# A nanobody against a Brevundimonas helix-turn-helix regulator

The target is a helix-turn-helix transcriptional regulator from Brevundimonas, or possibly one domain of it: MDVSALRQELGLSLGEFAAKVGLTSRGHMSEIERGLTQPSVRVAIEIEKLSAGRLPAASLNDDVALIEKFRGLQ

The starting nanobody is: QVQLVESGGGLVQAGGSLRLSCAASGSISGVKSMGWYRQAPGKQRELVAAITFSGLILYADSVKGRFTLSRDNAKNTVYLQMNSLKPEDTAVYYCNVYNDGDYWGQGTQVTVSS

Folding the sequences together gives this model.
Amino acid sequence: MDVSALRQELGLSLGEFAAKVGLTSRGHMSEIERGLTQPSVRVAIEIEKLSAGRLPAASLNDDVALIEKFRGLQ
Amino acid sequence: QVQLVESGGGLVQAGGSLRLSCAASGSISGVKSMGWYRQAPGKQRELVAAITFSGLILYADSVKGRFTLSRDNAKNTVYLQMNSLKPEDTAVYYCNVYNDGDYWGQGTQVTVSS
């Protein structure tokens, strides 16, 4: 599962999805969806919540991934 | 496929210093973090220090202030400067690269004598 698949599953426009995860820019959301930039830690966590854990924040943001490995939450 | 070339390690007296290096090559365009783990006999492998692509560096509490991790992006290489070494630091040190999974170096022995 990726961010685009999640948004389509939820039936949301880019703008609607951006608002739900705490972004104001459709362009920024589009870049994240296309993998051109990583979401912030906060936004990655909101995407994970929206996916009910199917899209882990650690898969979206490298700092989250390292923190989880460091704390043994794998 | 990621290839890891480790160097450094050896025998050193307590209070001494060593520098480990690990160069990554191959399919490295998706690397999320690089760093070092260590494993002493009879213990689990533990994270020592790692750095993310964004530059976040985390250290184990037991090495903070004594070990310094640095990265040379042009060479895809990380260095672990180990100062004020203690006998408790004795372990096999493994380079780690995290991508879609963990890649490990062959390990290098660090032995700190009292």

The site is a helical stretch of the target, made up of the acidic D62 and D63, the hydrophobic L66, I67 and F70, and the basic K69. Residues are numbered sequentially along each chain, with no antibody numbering scheme. All structures and binding effects described here are computed, and none has been measured.

Each round alters the working design, the best nanobody so far, and is judged against it. At the outset this is the starting sequence, which the model cannot place on the target with confidence.

## Round 1: S33D/Y98D

With S33D in CDR1 and Y98D in CDR3, computed binding goes up sharply. The nanobody now has a defined pose, in which both new aspartates form salt bridges with target K69. A lysine's flexible, positively charged tip can be shared between carboxylates, and this pairing plausibly anchors the complex. The substitutions arrive together, so neither can be credited alone. Both enter the working design.

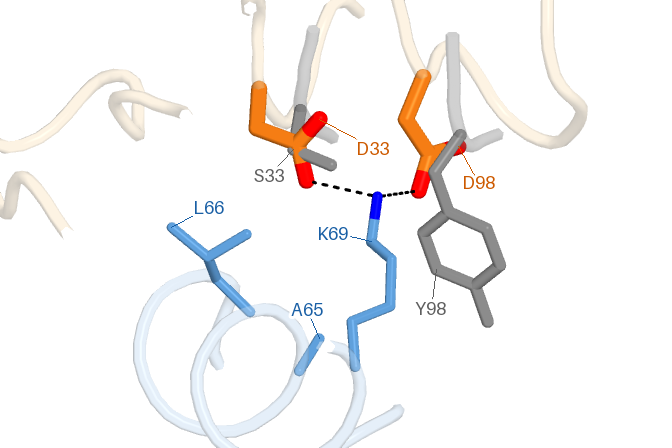
S33D/Y98D near target A65, L66 and K69, with old side chains in gray, new ones in orange and target residues in blue. Here and below, any dashes link polar atoms that lie close in one sampled model; only those that persist from model to model count as bonds in the text.

## Round 2: A50T/L58I

The CDR2 pair A50T/L58I is predicted to bind far worse. In the working design, A50 rests against target L66, while L58 lies across target L66, I67 and F70. The variant has no reliable pose. Threonine and isoleucine both branch close to the backbone and may fit this hydrophobic patch poorly, though either could be responsible. Neither is kept.

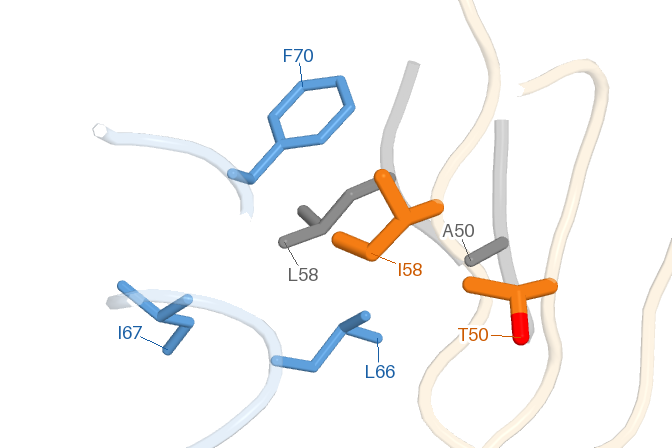
A50T/L58I beside target L66, I67 and F70.

## Round 3: D33N/T52L

D33N in CDR1 and T52L in CDR2 make the modelled interaction much weaker, and both are discarded. Asparagine lacks the charge with which D33 pairs with target K69. Leucine lacks the hydroxyl of T52, a residue that hydrogen-bonds to target D63 and packs against target D63 and L66. With no dependable pose left, it is unclear which loss matters more.

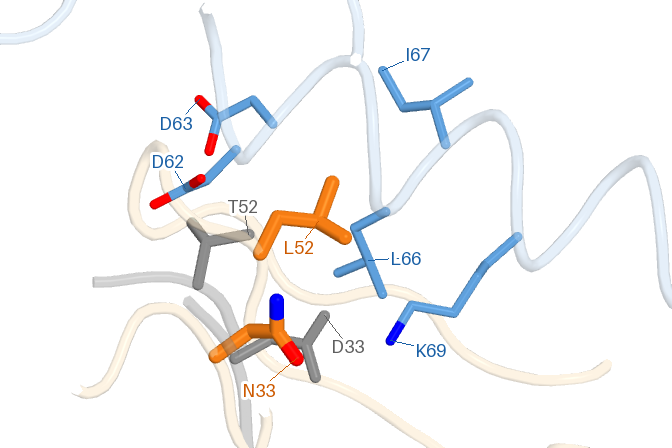
D33N/T52L laid onto the earlier design's pose, with target D62, D63, L66, I67 and K69.

## Round 4: L58F/Y59G

Combining L58F and Y59G in CDR2 makes the nanobody far less likely to bind, by the model. L58 sits on the target's hydrophobic patch, whereas Y59 only grazes target F70. The variant cannot be placed with confidence. A ring at 58 may crowd the patch, and glycine at 59 may loosen the supporting backbone. The working design is unchanged.

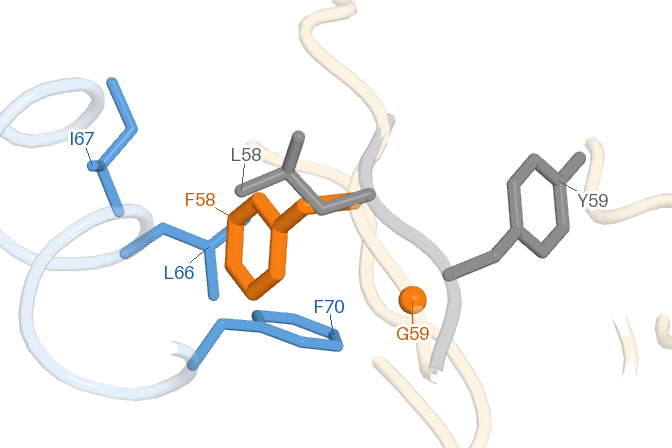
L58F/Y59G superimposed on the earlier design's pose, next to target L66, I67 and F70.

## Round 5: T52H/S54N

T52H/S54N, both in CDR2, is predicted to diminish binding greatly. The hydroxyl-bearing T52 and S54 each hydrogen-bond to target D63, and without them no convincing pose emerges. Histidine and asparagine can also donate hydrogen bonds, but they are larger and hold their donors farther from the backbone, which may spoil the fit around the carboxylate. The pair is dropped.

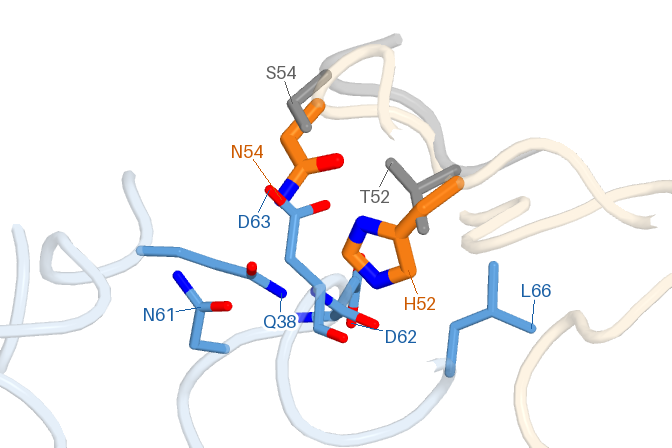
T52H/S54N laid onto the earlier design's pose, with target Q38, N61, D62, D63 and L66.

## Round 6: L56R/L58I

Computed binding goes down steeply with L56R/L58I in CDR2. L56 packs against target D63 and I67, adjoining the surface that L58 covers. Arginine might in principle pair with target D63, but the model finds no secure pose. L58I also features in round 2, again with a partner, so its own effect remains unknown. Both leucines stay.

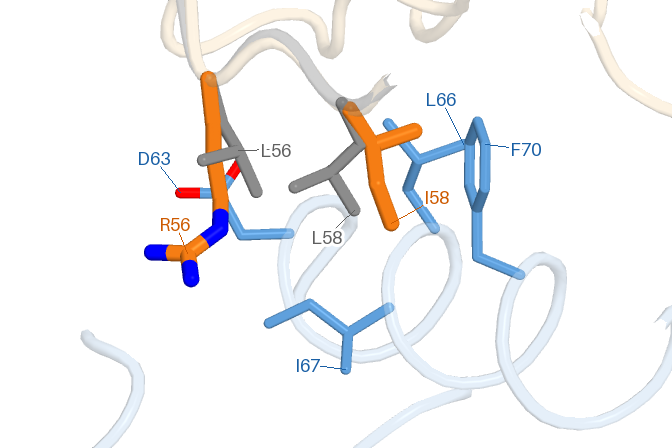
L56R/L58I beside target D63, L66, I67 and F70.

## Round 7: T52Y/L58Y

With T52Y/L58Y in CDR2, the nanobody is predicted to bind much worse. T52 fits against target D63 and L66, and L58 against target L66, I67 and F70, but the variant has no trustworthy pose. Two bulky phenol rings may be more than this closely packed surface can accommodate. Neither is carried forward.

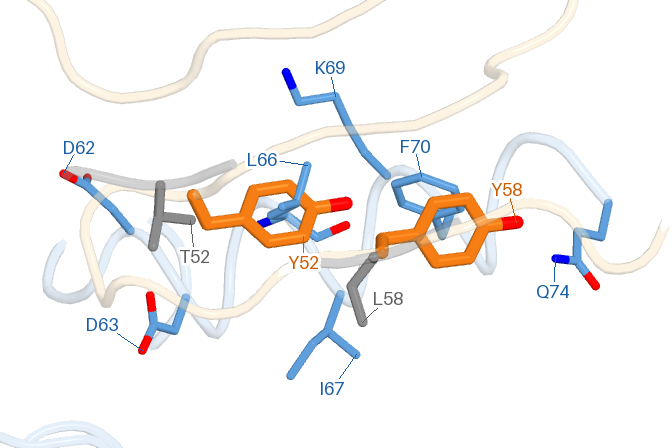
T52Y/L58Y set onto the earlier design's pose, with target D62, D63, L66, I67, K69, F70 and Q74.

## Round 8: N99K

N99K in CDR3 is predicted to boost binding. Neither the asparagine nor the lysine makes a lasting contact with the target, so the contacts do not explain the gain. An effect on overall charge, or on the loop that carries the neighboring D98, is possible but speculative. K99 joins the working design.

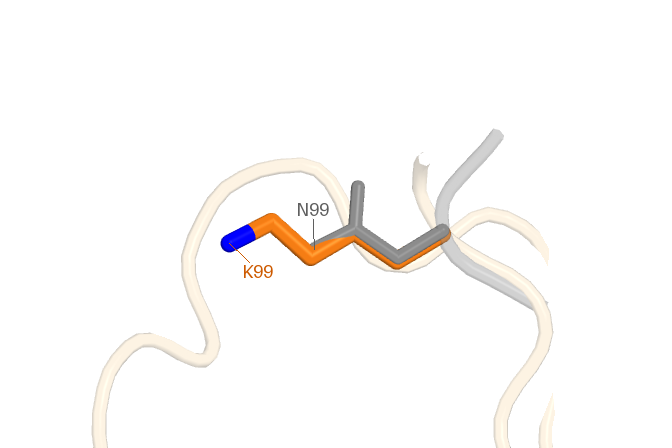
N99K, with no target residue close enough to be drawn.

## Round 9: L56N

The single CDR2 substitution L56N makes the modelled interaction far weaker. Leucine's packing against target D63 and I67 gives way to an uncertain pose. Asparagine is branched much like leucine but is shorter and polar, which suggests that this position benefits from a nonpolar surface or from greater reach. L56 is retained.

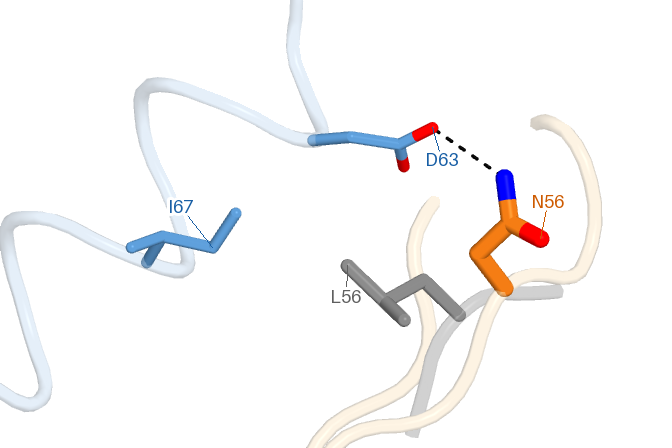
L56N next to target D63 and I67.

## Round 10: A50L

A50L in CDR2 leaves the nanobody much less likely to bind, by the model. Alanine's methyl group touches target L66, and with leucine in its place the pose is no longer reliable. Both residues are hydrophobic, so size is the probable cause: the gap seems to have room for little more than a methyl. A50 stays.

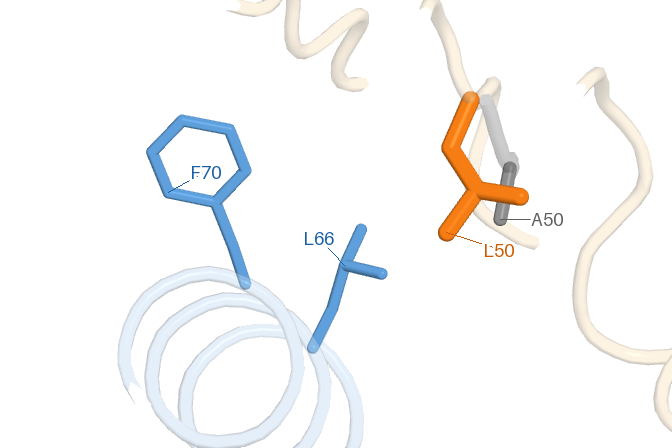
A50L near target L66 and F70.

## Round 11: I28T/F53S

With I28T in CDR1 and F53S in CDR2, computed binding goes up. Position 28 makes no steady contact with the target before or after. F53 makes none either, but S53 hydrogen-bonds to target D62. Nearby, T52 gains packing against target D62, while L56 loses its contact with target I67.

A small hydroxyl suits this acidic end of the site, and both substitutions remove hydrophobic side chains that do no evident work at the interface. Their separate contributions are unknown. Both pass into the working design.

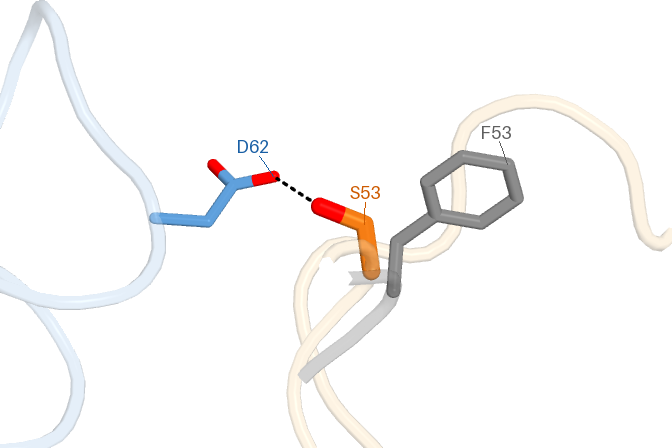
F53S beside target D62.

## Round 12: D33Q/S53T

D33Q in CDR1 with S53T in CDR2 is predicted to bind worse, although the pose survives. Q33 hydrogen-bonds to target K69 and packs against it, but a neutral amide cannot form the salt bridge that D33 does. T53 only brushes target D62, where serine makes a hydrogen bond. Either weakened contact could account for the decline, and neither substitution is kept.

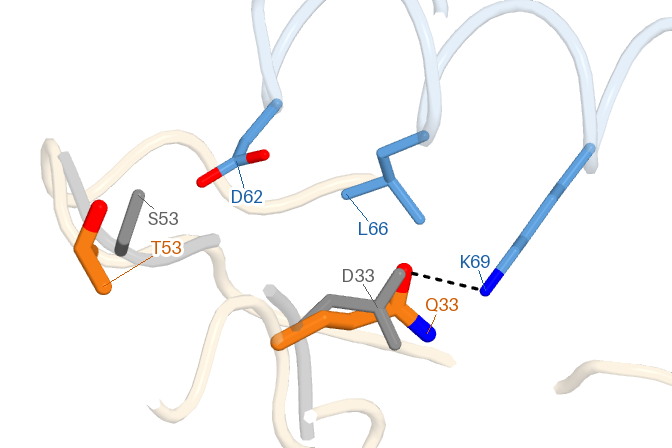
D33Q/S53T with target D62, L66 and K69.

## Round 13: L56H

The modelled interaction gets weaker with L56H in CDR2. Histidine packs against target D63 just as leucine does, so the contacts alone do not explain the loss. The penalty is milder than for asparagine in round 9, though on a different working design. Perhaps the ring preserves some of leucine's bulk while being more polar than the position favors. L56 remains.

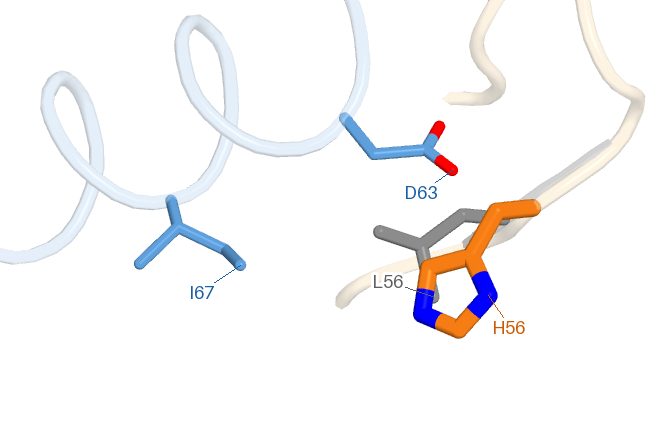
L56H next to target D63 and I67.

## Round 14: S53K

S53K in CDR2 leaves computed binding about the same. The hydrogen bond to target D62 disappears, and lysine forms no steady contact in its place, despite its complementary charge. T52 also loses its packing against target D62, while D33 gains contact with target L66 and L56 regains target I67. These shifts may offset one another, and the serine's hydrogen bond appears dispensable. With nothing gained, the working design keeps S53.

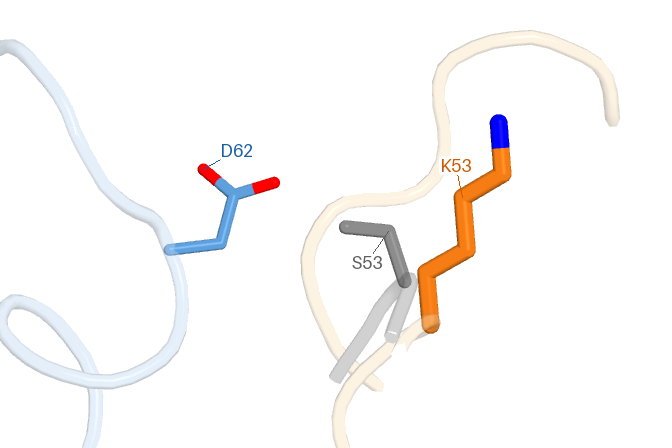
S53K near target D62.

## Round 15: A50S/L56Q

The CDR2 pair A50S/L56Q is predicted to diminish binding severely. A50 on target L66 and L56 on target D63 both give way to polar side chains, and no credible pose remains. Glutamine continues the poor showing of polar residues at 56, and serine may put a hydroxyl against a nonpolar surface, but this round cannot separate the two effects. Both are set aside.

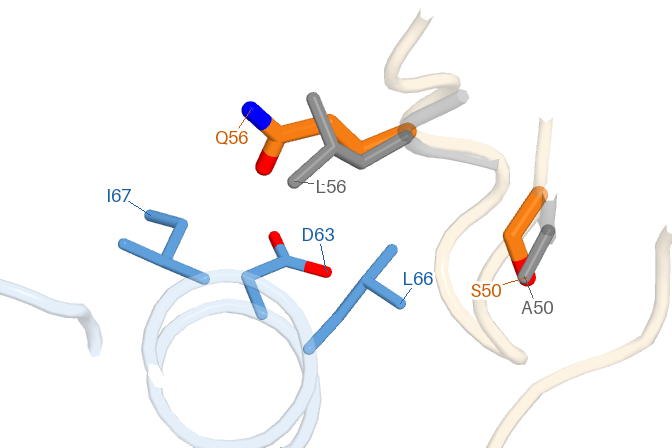
A50S/L56Q with target D63, L66 and I67.

## Round 16: L58F

L58F alone, in CDR2, makes the nanobody less likely to bind, by the model. Phenylalanine reaches the same target residues as leucine, L66, I67 and F70, so the difference presumably lies in how well a flat, rigid ring fits among them. The pose holds here, unlike in round 4, hinting that Y59G adds to that larger loss, although the working design has changed in between. L58 is retained.

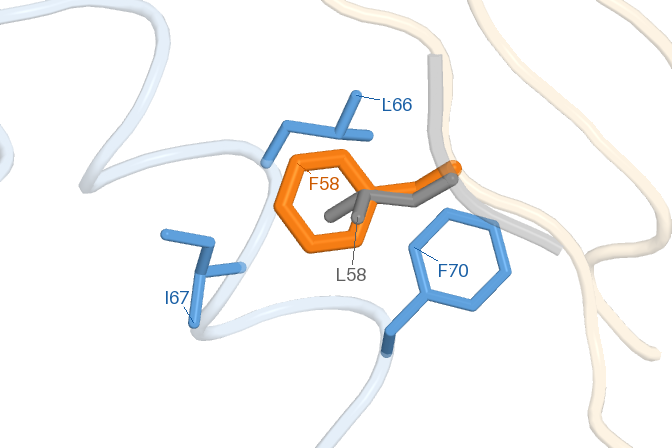
L58F against target L66, I67 and F70.

## Round 17: T52R

With T52R in CDR2, computed binding goes down a long way. T52 nestles among target D62, D63 and L66 and hydrogen-bonds to D63, whereas the arginine variant has no dependable pose. A positive charge looks well matched to two aspartates, but so long a side chain probably cannot fit where threonine sits. The substitution is not adopted.

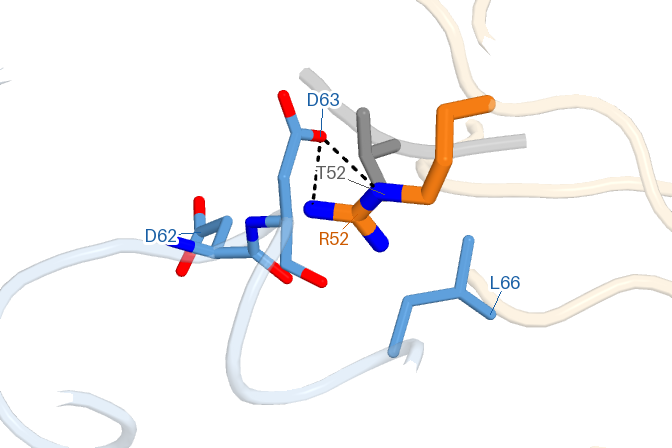
T52R near target D62, D63 and L66.

## Round 18: T52F

The T52F variant, altered in CDR2, is predicted to bind far worse. Phenylalanine adds bulk beside target D62, D63 and L66 and cannot make threonine's hydrogen bond to D63, and the model again fails to settle on a pose. Every replacement tried at 52 is larger than threonine, so crowding and loss of the well-placed hydroxyl are both plausible causes. T52 stays.

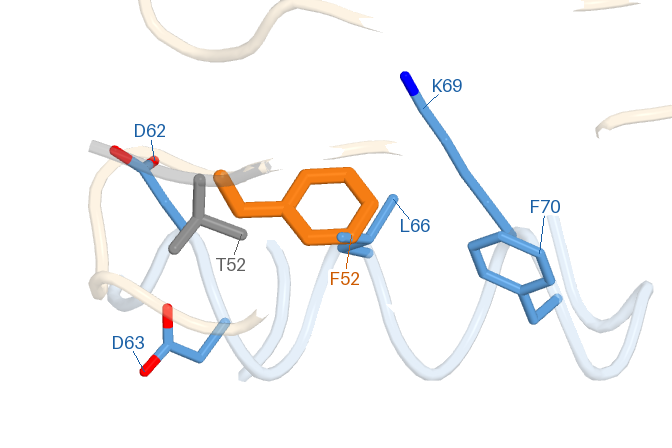
T52F laid onto the earlier design's pose, with target D62, D63, L66, K69 and F70.

## The final design

The best design overall is the one reached in round 11, carrying I28T/S33D/F53S/Y98D/N99K: QVQLVESGGGLVQAGGSLRLSCAASGSTSGVKDMGWYRQAPGKQRELVAAITSSGLILYADSVKGRFTLSRDNAKNTVYLQMNSLKPEDTAVYYCNVDKDGDYWGQGTQVTVSS

It is predicted to bind far better than the starting nanobody, and its modelled interface is of moderate confidence.

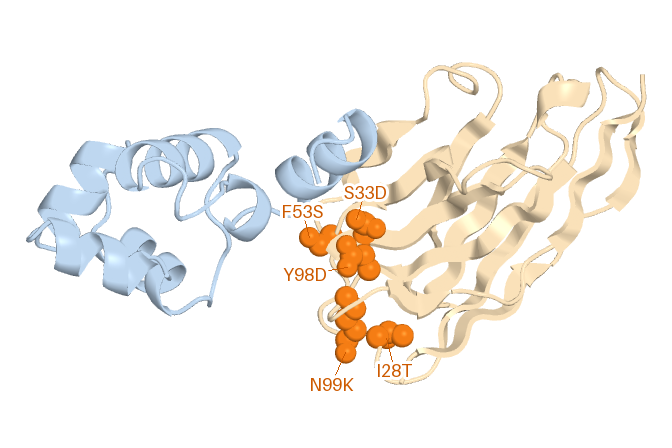
The whole final complex, with the target in pale blue, the nanobody in pale orange and the side chains that differ from the start as orange spheres.

## What this target wants from a binder

The predictions favor negative charge facing target K69, supplied by the nanobody's D33 and D98. Both variants that neutralize position 33 fare worse, though each carries a second substitution.

Over target L66, I67 and F70, they favor aliphatic side chains of the right size: a small alanine at 50 and leucine at 58. Framework L47 also packs against target K69 and F70, but is never varied. Position 56, beside target D63, does better with leucine than with any polar or charged residue tried.

At target D62 and D63, the favored pattern is small hydroxyl-bearing residues. T52 and S54 hydrogen-bond to D63 and S53 to D62, against which the nanobody's K32 also packs. T52 appears especially hard to replace, whereas position 53 tolerates lysine. Outside the contact surface, K99 brings a predicted gain, and T28 accompanies another.

The changes to avoid, by the model, are added bulk at 50 or 52, an aromatic ring at 58, and polarity at 56. Opposite charge alone is a poor guide at this site, since none of the basic residues introduced near the target's aspartates yields a variant with better computed binding.